Antibody variants against a MerR family transcriptional regulator

The target is a MerR family transcriptional regulator from Actinomycetes: MRMKEMVQRTGVHERLLRYYEQQGLLAPTRLPSGYREYSDADVEAVRRIRSLLTAGLSTTVIAQVLPCVADDSDRLVPTCPDLVRRLQGERQRMTQEIEALQASRAMLDTVLNAAPSALASEHLQGV

The starting antibody Fv, with VH and VL each numbered sequentially: VH: QITLKESGPTLVKPTQTLTLTCTVSGFSLTSYGVHWIRQPPGKALEWLGVIFADGRTYYNAAFMSRLTITKDNSKNQVVLTMNNMDPVDTATYYCARTEKFFLQFHYWGQGTLVTVSS VL: DIQMTQSPSSLSASVGDRVTITCKASQDVRGNLAWYQQKPGKAPKLLIYDASYRATGVPDRFSGSGYGTDFTFTISSLQPEDIATYFCQQANEFPLTFGQGTKLEIK

The predicted pose of the binder on its target:
Amino acid sequence: MRMKEMVQRTGVHERLLRYYEQQGLLAPTRLPSGYREYSDADVEAVRRIRSLLTAGLSTTVIAQVLPCVADDSDRLVPTCPDLVRRLQGERQRMTQEIEALQASRAMLDTVLNAAPSALASEHLQGV
Amino acid sequence: QITLKESGPTLVKPTQTLTLTCTVSGFSLTSYGVHWIRQPPGKALEWLGVIFADGRTYYNAAFMSRLTITKDNSKNQVVLTMNNMDPVDTATYYCARTEKFFLQFHYWGQGTLVTVSS
Amino acid sequence: DIQMTQSPSSLSASVGDRVTITCKASQDVRGNLAWYQQKPGKAPKLLIYDASYRATGVPDRFSGSGYGTDFTFTISSLQPEDIATYFCQQANEFPLTFGQGTKLEIK
């Protein structure tokens, strides 16, 4: 299929499809005319790429991961033990960032709770 | 023990083709990709490209027209070929490997200086 | 391509000093940043991966922080063996790109 149909089939803008190719995530065949020809496998690859980006993986990581991911009823299934470990590490990093943000918010609350009553009352009465 | 070692000519004339071989030990080329990276004297590192474990290649667009990376899994060899060498291509050339699913380079060859001059 | 800009380009400090080097990406690289040490005539050595994690065997005095476009590398107490050039590298997208480096000297 050509670019226009690929956009219709995937719902992905032409610029993003070209970006995925530039990043080595897609390798469509080239016709003798030089135009891109996408396959049904490329449609499935775009779905996998989009899901992995949503999971927080970079395009460089996705380029390595695609051989280790299979589709099962539109679910991504990791097929390599090392991919599972890598994804667990990303989850752990996300957890640490969430905890750091929670700690920062708690500190801000402590500072706000120590505010003099005159300052707090002035803001409530005035705009 | 994981090792990478670059070998090939150290002097190349302008317009000639450079061929460098990276010989690896302690891991399989069917399990890990190998990258080529160069460093012009006194300048920043430049990433040239990669050959992945499954044989896919990806090249930096700046070099793509004259760059080829191939491998022989049974010989533990990765080969860089760069056509039409120019004096600005004078650099130390490294092969390097990451851990799986990382793009930070944990293992480097010692590097080989390639001088391009008449 | 994502450009990596380091500051300063060179730096002179005394043993025991705290040293800070910054790296700025031209686009968001999230946490996908590495720091390397390179001594003259040697290949680079990975010190920090994913912005803040020390590679195996790297001393505690080396640390990294940052997310997005602005990153900081710190040596908490400079040692004589830390004379080197230090580079950042983004790993978020191809092509992989490196900072121009910071040459660290000891006075």
């Amino acid at each position: 299929m050509r670019m226009k149909e690929m956009v219709q089939r995937t719902g992905v803008h032409e610029r993003l499809l070209r970006y995925y190719e530039q990043q080595g995530l897609l390798a469509p065949t080239r016709l003798p005319s030089g135009y891109r020809e996408y396959s049904d496998a490329d449609v499935e690859a775009v779905r996998r790429i989009r899901s992995l980006l949503t999971a927080g993986l970079s395009t460089t990581v996705i380029a390595q991961v695609l051989p280790c991911v299979a589709d099962d009823s539109d679910r991504l299934v990791p097929t390599c033990p090392d991919l599972v470990r890598r994804l667990q590490g990303e989850r752990q990093r996300m957890t640490q960032e969430i905890e750091a943000l929670q700690a920062s918010r708690a500190m801000l609350d402590t500072v706000l709770n120590a505010a003099p009553s005159a300052l707090a009352s002035e803001h409530l009465q005035g705009v | 023990q994981i090792t990478l070692k670059e070998s090939g000519p150290t002097l190349v004339k302008p317009t000639q083709t450079l061929t460098l071989t990276c010989t690896v030990s302690g891991f399989s080329l069917t399990s890990y990709g190998v990258h080529w990276i160069r460093q012009p004297p006194g300048k920043a590192l430049e990433w040239l490209g990669v050959i992945f474990a499954d044989g896919r290649t990806y090249y930096n667009a700046a070099f793509m027209s004259r760059l080829t990376i191939t491998k022989d899994n049974s010989k533990n060899q990765v080969v860089l070929t760069m056509n039409n060498m120019d004096p600005v291509d004078t650099a130390t050339y490294y092969c390097a490997r990451t851990e799986k699913f990382f793009l930070q380079f944990h293992y480097w060859g010692q590097g080989t200086l390639v001088t391009v001059s008449s | 391509d994502i450009q990596m800009t380091q500051s300063p380009s060179s730096l002179s400090a005394s043993v025991g000093d705290r040293v800070t080097i910054t790296c700025k990406a031209s686009q968001d690289v999230r946490g996908n940043l590495a720091w390397y040490q390179q001594k003259p005539g040697k290949a680079p050595k990975l010190l920090i991966y994913d912005a803040s994690y020390r590679a195996t065997g790297v001393p505690d005095r080396f640390s990294g922080s940052g997310y997005g476009t602005d990153f900081t590398f710190t040596i908490s107490s400079l040692q004589p063996e830390d004379i080197a050039t230090y580079f950042c590298q983004q790993a978020n997208e191809f092509p992989l790109t490196f900072g121009q480096g910071t040459k660290l000297e000891i006075k």

All structures and outcomes here come from computed predictions, not from measurements of binding.

Trial 1. What does VL E93Y, in CDR-L3, do to the starting design?

Result: The change is predicted to be harmful, so VL E93 stays. The glutamate lies against target Y19 and forms a hydrogen bond with it, while the tyrosine variant cannot be placed reliably. A carboxylate is a good acceptor for a tyrosine hydroxyl, and a bulky neutral ring may be a poor substitute.

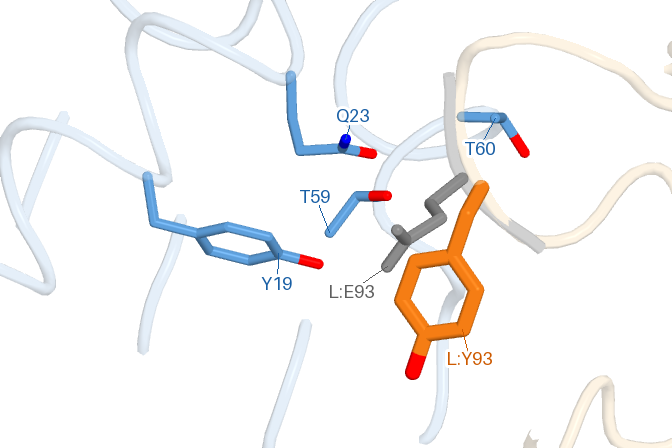
VL E93Y is shown with the old side chain in gray, the new one in orange, and target Y19, Q23, T59 and T60 in blue. In every panel, a dashed line is a polar contact in that particular model; some don't hold up in repeat predictions, and the text doesn't count them.

Trial 2. How does the neighbouring change VL F94N fare?

Result: It is predicted to be harmful and is dropped. VL F94 hydrogen-bonds to target Q23 through its backbone and rests against target Q23 and T60. The modelled position of the asparagine variant is uncertain. Since asparagine has the same backbone groups, the likelier cost is the loss of the ring's broad nonpolar surface.

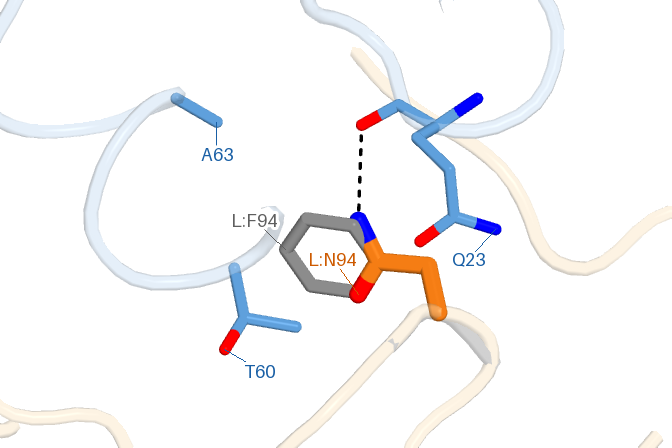
VL F94N is shown with target Q23, T60 and A63.

Trial 3. What is the effect of VH R56N, in CDR-H2?

Result: Asparagine is predicted to be harmful here, and arginine is retained. VH R56 donates a hydrogen bond to the backbone of target A63. No dependable contacts emerge for the variant. Asparagine can also donate hydrogen bonds, but it may be too short to reach, and it lacks the positive charge.

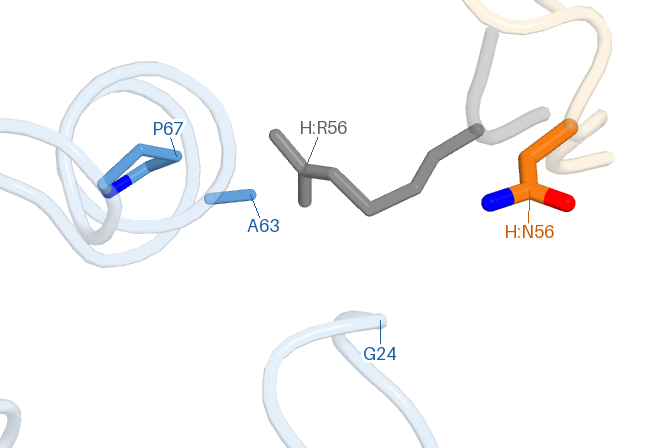
VH R56N appears beside target G24, A63 and P67.

Trial 4. In CDR-H3, what follows from VH F102Q?

Result: This change is predicted to be harmful, leaving the starting design in place. The backbone of VH F102 hydrogen-bonds to target Q64, and the residue lies against target R86. An aromatic face pairs well with arginine, and glutamine probably cannot supply the same support, although the variant's placement is too uncertain to confirm this.

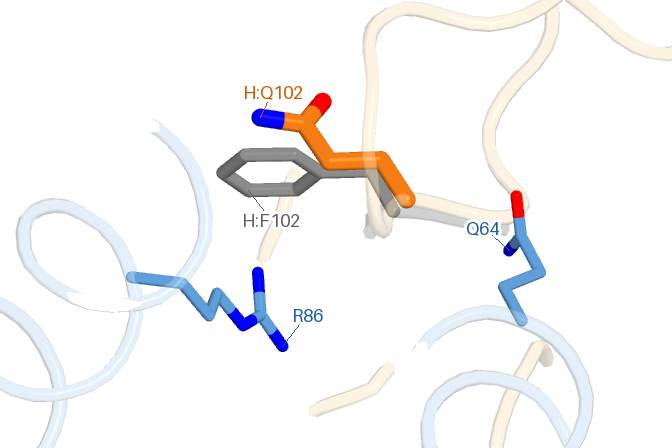
VH F102Q is shown with target Q64 and R86.

Trial 5. How does VH F101W, in the same loop, compare with the best design so far?

Result: Tryptophan is predicted to be harmful and is not kept. VH F101 nestles among target Q64, V65, C68, D82, L83 and R86, with its backbone hydrogen-bonded to Q64 and R86. The variant has no trustworthy modelled position. A reasonable inference is that this partly hydrophobic pocket fits a phenyl ring and has little room for a larger one.

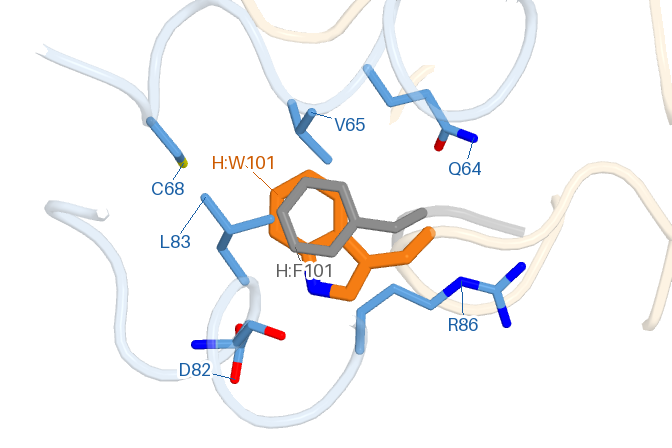
VH F101W is shown among target Q64, V65, C68, D82, L83 and R86.

Trial 6. What happens with VL G31H, in CDR-L1?

Result: The change is predicted to be helpful, and it becomes part of the best design so far. Glycine makes no consistent contact with the target, whereas histidine rests against target R93, on a helix. Elsewhere, framework residue VL Y67 loses its contact with target E97. Setting a ring against the arginine appears to outweigh that loss.

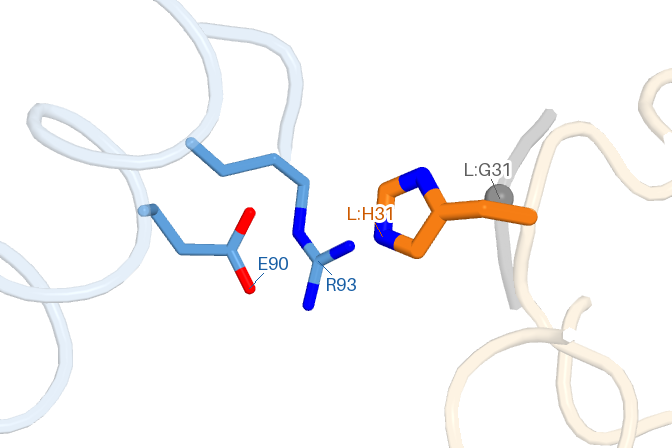
VL G31H appears with target E90 and R93.

Trial 7. With VL H31 in place, what does VL N92L do in CDR-L3?

Result: It is predicted to be very harmful, so asparagine stays. In the best design so far, VL N92 only grazes target S58, T59 and T60, and the leucine variant cannot be positioned with confidence. Such light contacts do not explain so large an effect. One possibility is that a branched, nonpolar side chain is ill suited to this hydroxyl-rich stretch.

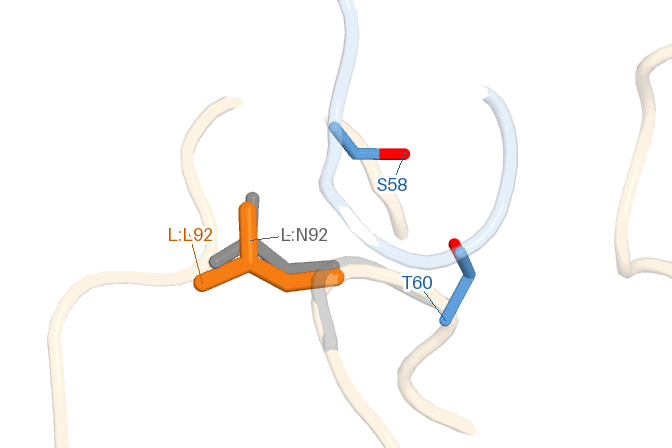
VL N92L is shown with target S58 and T60.

Trial 8. How does the design respond to VH F101D, in CDR-H3?

Result: Aspartate is predicted to be very harmful and is set aside. Here VH F101 contacts target Q64, V65, D82, L83 and R86 and keeps its backbone hydrogen bonds, while the variant's contacts are unresolved. Aspartate would probably leave the pocket underfilled and bring a negative charge near target D82. Together with the tryptophan result, this suggests that both size and nonpolar character matter.

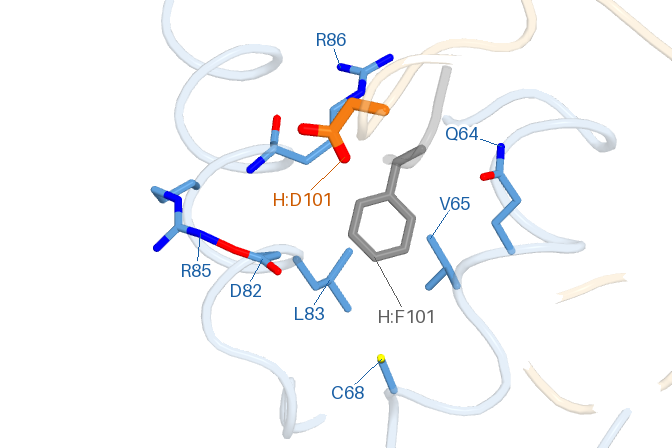
VH F101D, laid onto the earlier design's pose, is shown with target Q64, V65, C68, D82, L83, R85 and R86.

Trial 9. What comes of VL E93D, in CDR-L3?

Result: This change is predicted to be harmful, and glutamate remains. VL E93 hydrogen-bonds to target Y19, but the model gives no firm position for the aspartate variant. Aspartate keeps the charge and is shorter by one carbon, so charge alone seems insufficient. With tyrosine also disfavored, the position appears to need an acceptor of glutamate's reach.

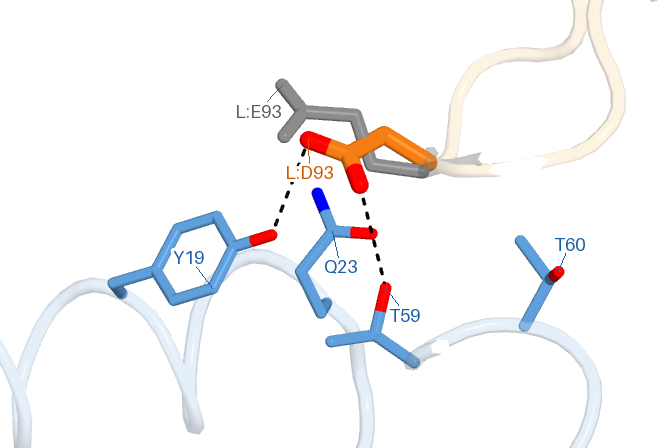
VL E93D appears with target Y19, Q23, T59 and T60.

Trial 10. What is predicted for VH R56V, in CDR-H2?

Result: Valine is predicted to be very harmful and is not adopted. In this design, VH R56 hydrogen-bonds to the backbone of target A63 and also leans on target P67. The variant's arrangement is uncertain, but a valine side chain cannot make that bond and is probably too short to replace the packing.

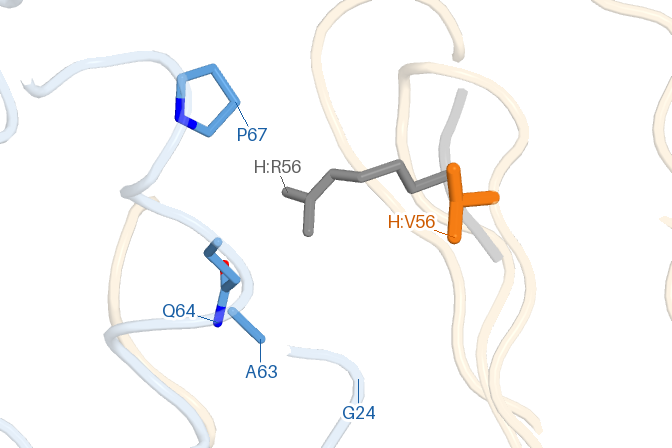
VH R56V is shown with target G24, A63, Q64 and P67.

Trial 11. How does VH L103A, in CDR-H3, turn out?

Result: It is predicted to be very helpful and joins VL G31H in the best design so far. Leucine contacts target T60 and Q64, while alanine touches only T60. A packing contact between VL D50 and target R93 also disappears. Lost contacts do not themselves explain the gain. Leucine may crowd the target helix at Q64, where the backbones of VH F101 and F102 form hydrogen bonds, and alanine may let the loop settle more easily.

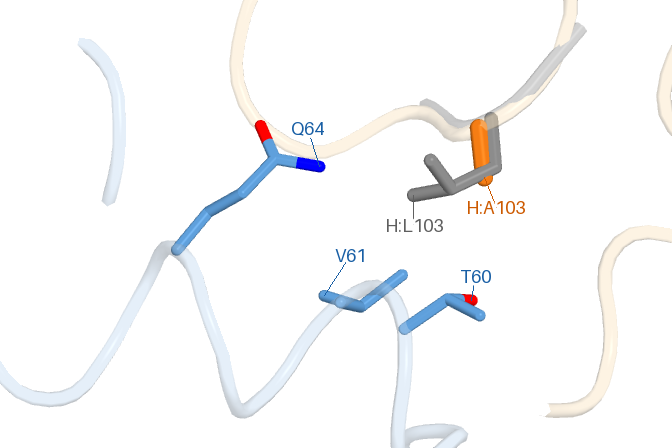
VH L103A is shown beside target T60, V61 and Q64.

Trial 12. What does VH Y58L, in CDR-H2, do to this design?

Result: Leucine is predicted to be helpful and is carried forward, making the best design so far VL G31H + VH L103A + VH Y58L. Tyrosine lies along target Q22, Q23 and G24 and hydrogen-bonds to the backbone of Q22. Leucine keeps only the contacts with Q23 and G24. The hydrogen bond thus seems dispensable, and a smaller nonpolar side chain may sit more comfortably where this target helix gives way to a loop.

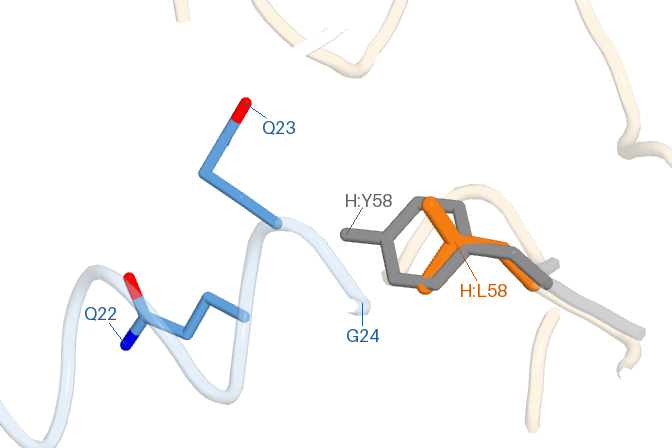
VH Y58L appears with target Q22, Q23 and G24.

Trial 13. What is the outcome of VL F94T, in CDR-L3?

Result: The change is predicted to be harmful, so phenylalanine stays. Threonine keeps the backbone hydrogen bond to target Q23 and adds one from its side chain, but gives up the ring's packing against target Q23 and T60. VH L58 also loses contact with target G24. Meanwhile, VL R30 gains a hydrogen bond to the backbone of target L57, and VL Y53 meets target R93 and hydrogen-bonds to target Q96. These gains apparently do not replace the ring, in keeping with the asparagine result.

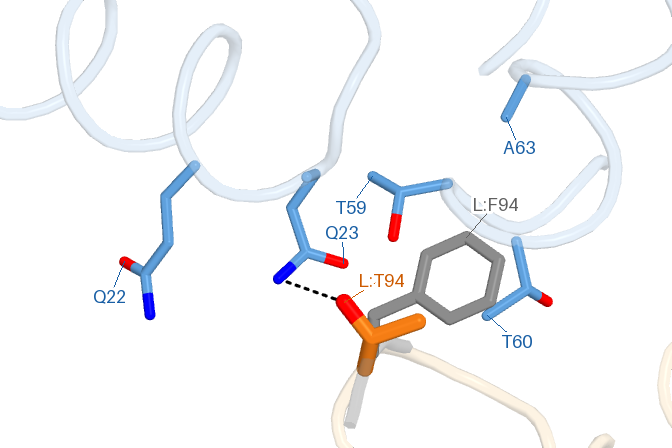
VL F94T is shown with target Q22, Q23, T59, T60 and A63.

Trial 14. How does VH R56F fare in CDR-H2?

Result: Phenylalanine is predicted to be harmful, and VH R56 is kept. The ring settles against target G24, but the hydrogen bond to the backbone of target A63 is gone, as is the contact of VH F52 with A63. Elsewhere, VL H31 gains a hydrogen bond to target E90, VL D50 a salt bridge to target R86, and VL Y53 a contact with target R93. Since asparagine, valine and phenylalanine all fall short, a long, positively charged donor seems to suit this position.

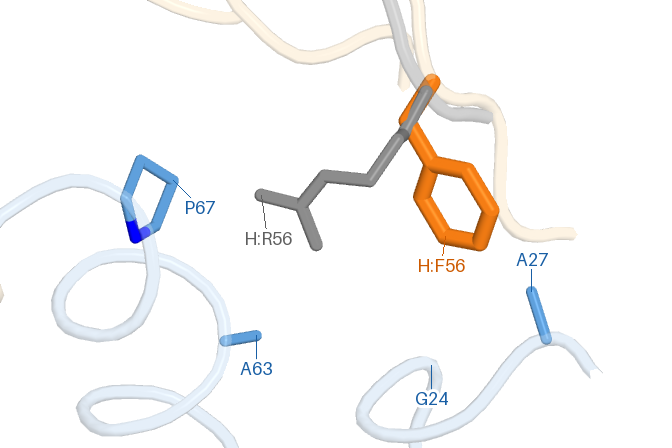
VH R56F appears with target G24, A27, A63 and P67.

Trial 15. What effect does VL Y53T have in CDR-L2?

Result: It is predicted to be harmless but brings no clear gain, so the best design so far is unchanged. Tyrosine only brushes target R93 and Q96, and threonine makes no lasting contact. The position probably lies at the rim of the interface, where the ring contributes little.

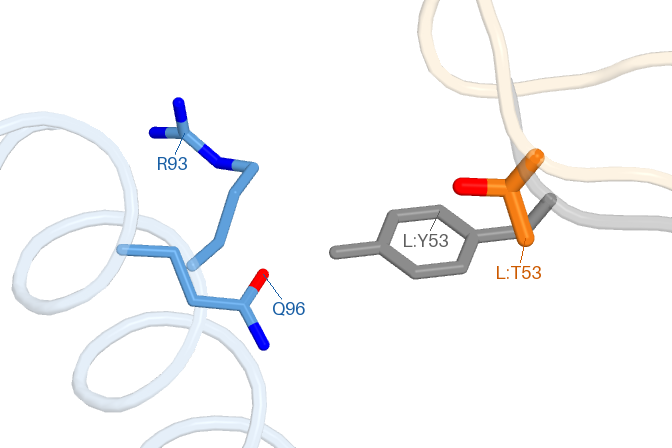
VL Y53T is shown with target R93 and Q96.

Trial 16. What happens with VL N92H, in CDR-L3?

Result: Histidine is predicted to be about neutral, and asparagine is retained. In the current design, either residue hydrogen-bonds to target T59 through its backbone, which needs no particular side chain. Leucine's poor showing in an earlier design nevertheless suggests a limit: polar, flat side-chain groups may fit here where a branched nonpolar one does not.

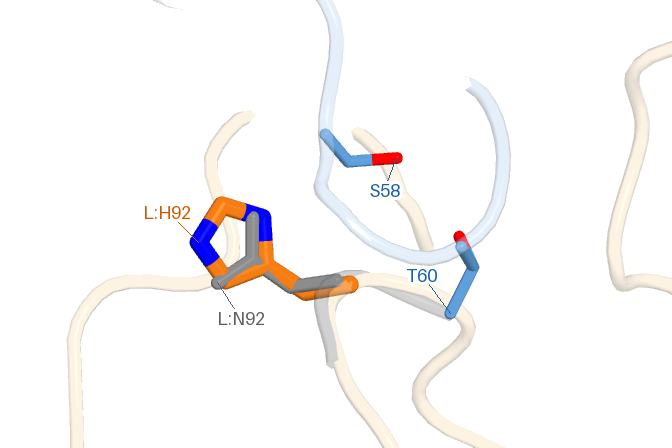
VL N92H appears beside target S58 and T60.

Trial 17. How does VH L58V, in CDR-H2, compare with the best design so far?

Result: The change is predicted to be harmless, with no real advantage, and leucine stays. Leucine rests on target Q23 and G24, whereas valine only skims Q22, Q23 and G24. VL Y53 also gains a contact with target R93. That valine does about as well suggests that the earlier gain here owes more to removing tyrosine's bulk than to leucine's own packing.

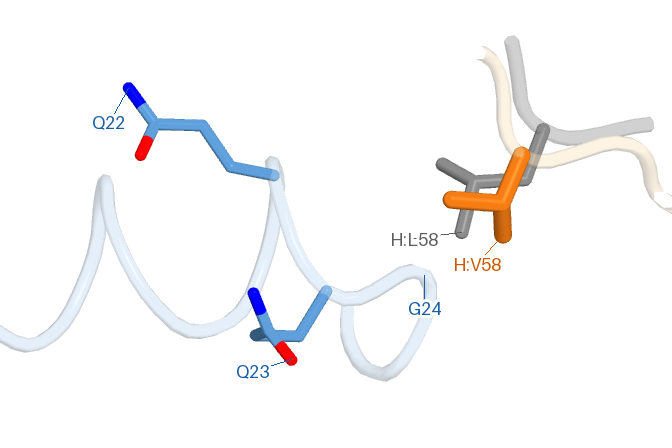
VH L58V is shown with target Q22, Q23 and G24.

The best design overall in this series is VL G31H + VH L103A + VH Y58L. It is predicted to be far better than the start, and its interface is modelled with confidence.

Its sequence: VH: QITLKESGPTLVKPTQTLTLTCTVSGFSLTSYGVHWIRQPPGKALEWLGVIFADGRTLYNAAFMSRLTITKDNSKNQVVLTMNNMDPVDTATYYCARTEKFFAQFHYWGQGTLVTVSS VL: DIQMTQSPSSLSASVGDRVTITCKASQDVRHNLAWYQQKPGKAPKLLIYDASYRATGVPDRFSGSGYGTDFTFTISSLQPEDIATYFCQQANEFPLTFGQGTKLEIK

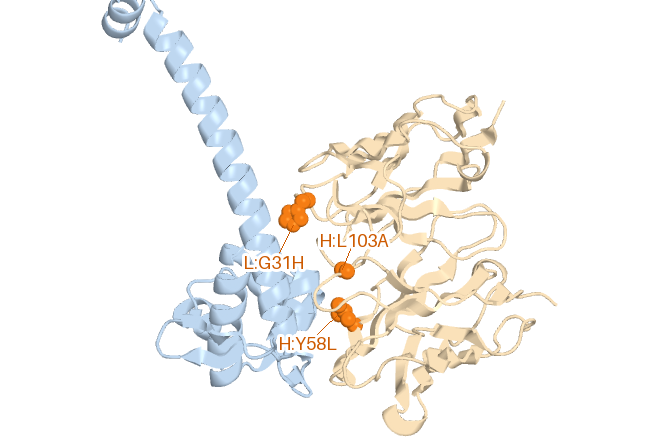
The whole final complex is shown with the target in pale blue, the binder in pale orange, and the side chains that differ from the start as orange spheres.

The predictions favor a binder whose CDR-H3 places VH F101 in the pocket formed by target Q64, V65, C68, D82, L83 and R86. Beside it, VH F102 lies against target R86, and both phenylalanines hydrogen-bond to target Q64 through their backbones. In CDR-L3, they favor the ring of VL F94 against target Q23 and T60, and glutamate at VL 93 to reach target Y19. In CDR-H2, arginine at VH 56 is preferred for reaching the backbone of target A63. Salt bridges from VH K100 to target D82 and from VL D50 to target R93 also appear in the model, though no trial tests them directly.

Around these residues, the predictions favor a small alanine at VH 103, leucine or valine at VH 58, and histidine at VL 31 against target R93. VL 53 tolerates threonine, and VL 92 accepts asparagine or histidine. They argue against a larger ring or a negative charge at VH 101, polar replacements for the rings at VH 102 and VL 94, shorter or uncharged residues at VH 56 and VL 93, and leucine at VL 92 or VH 103.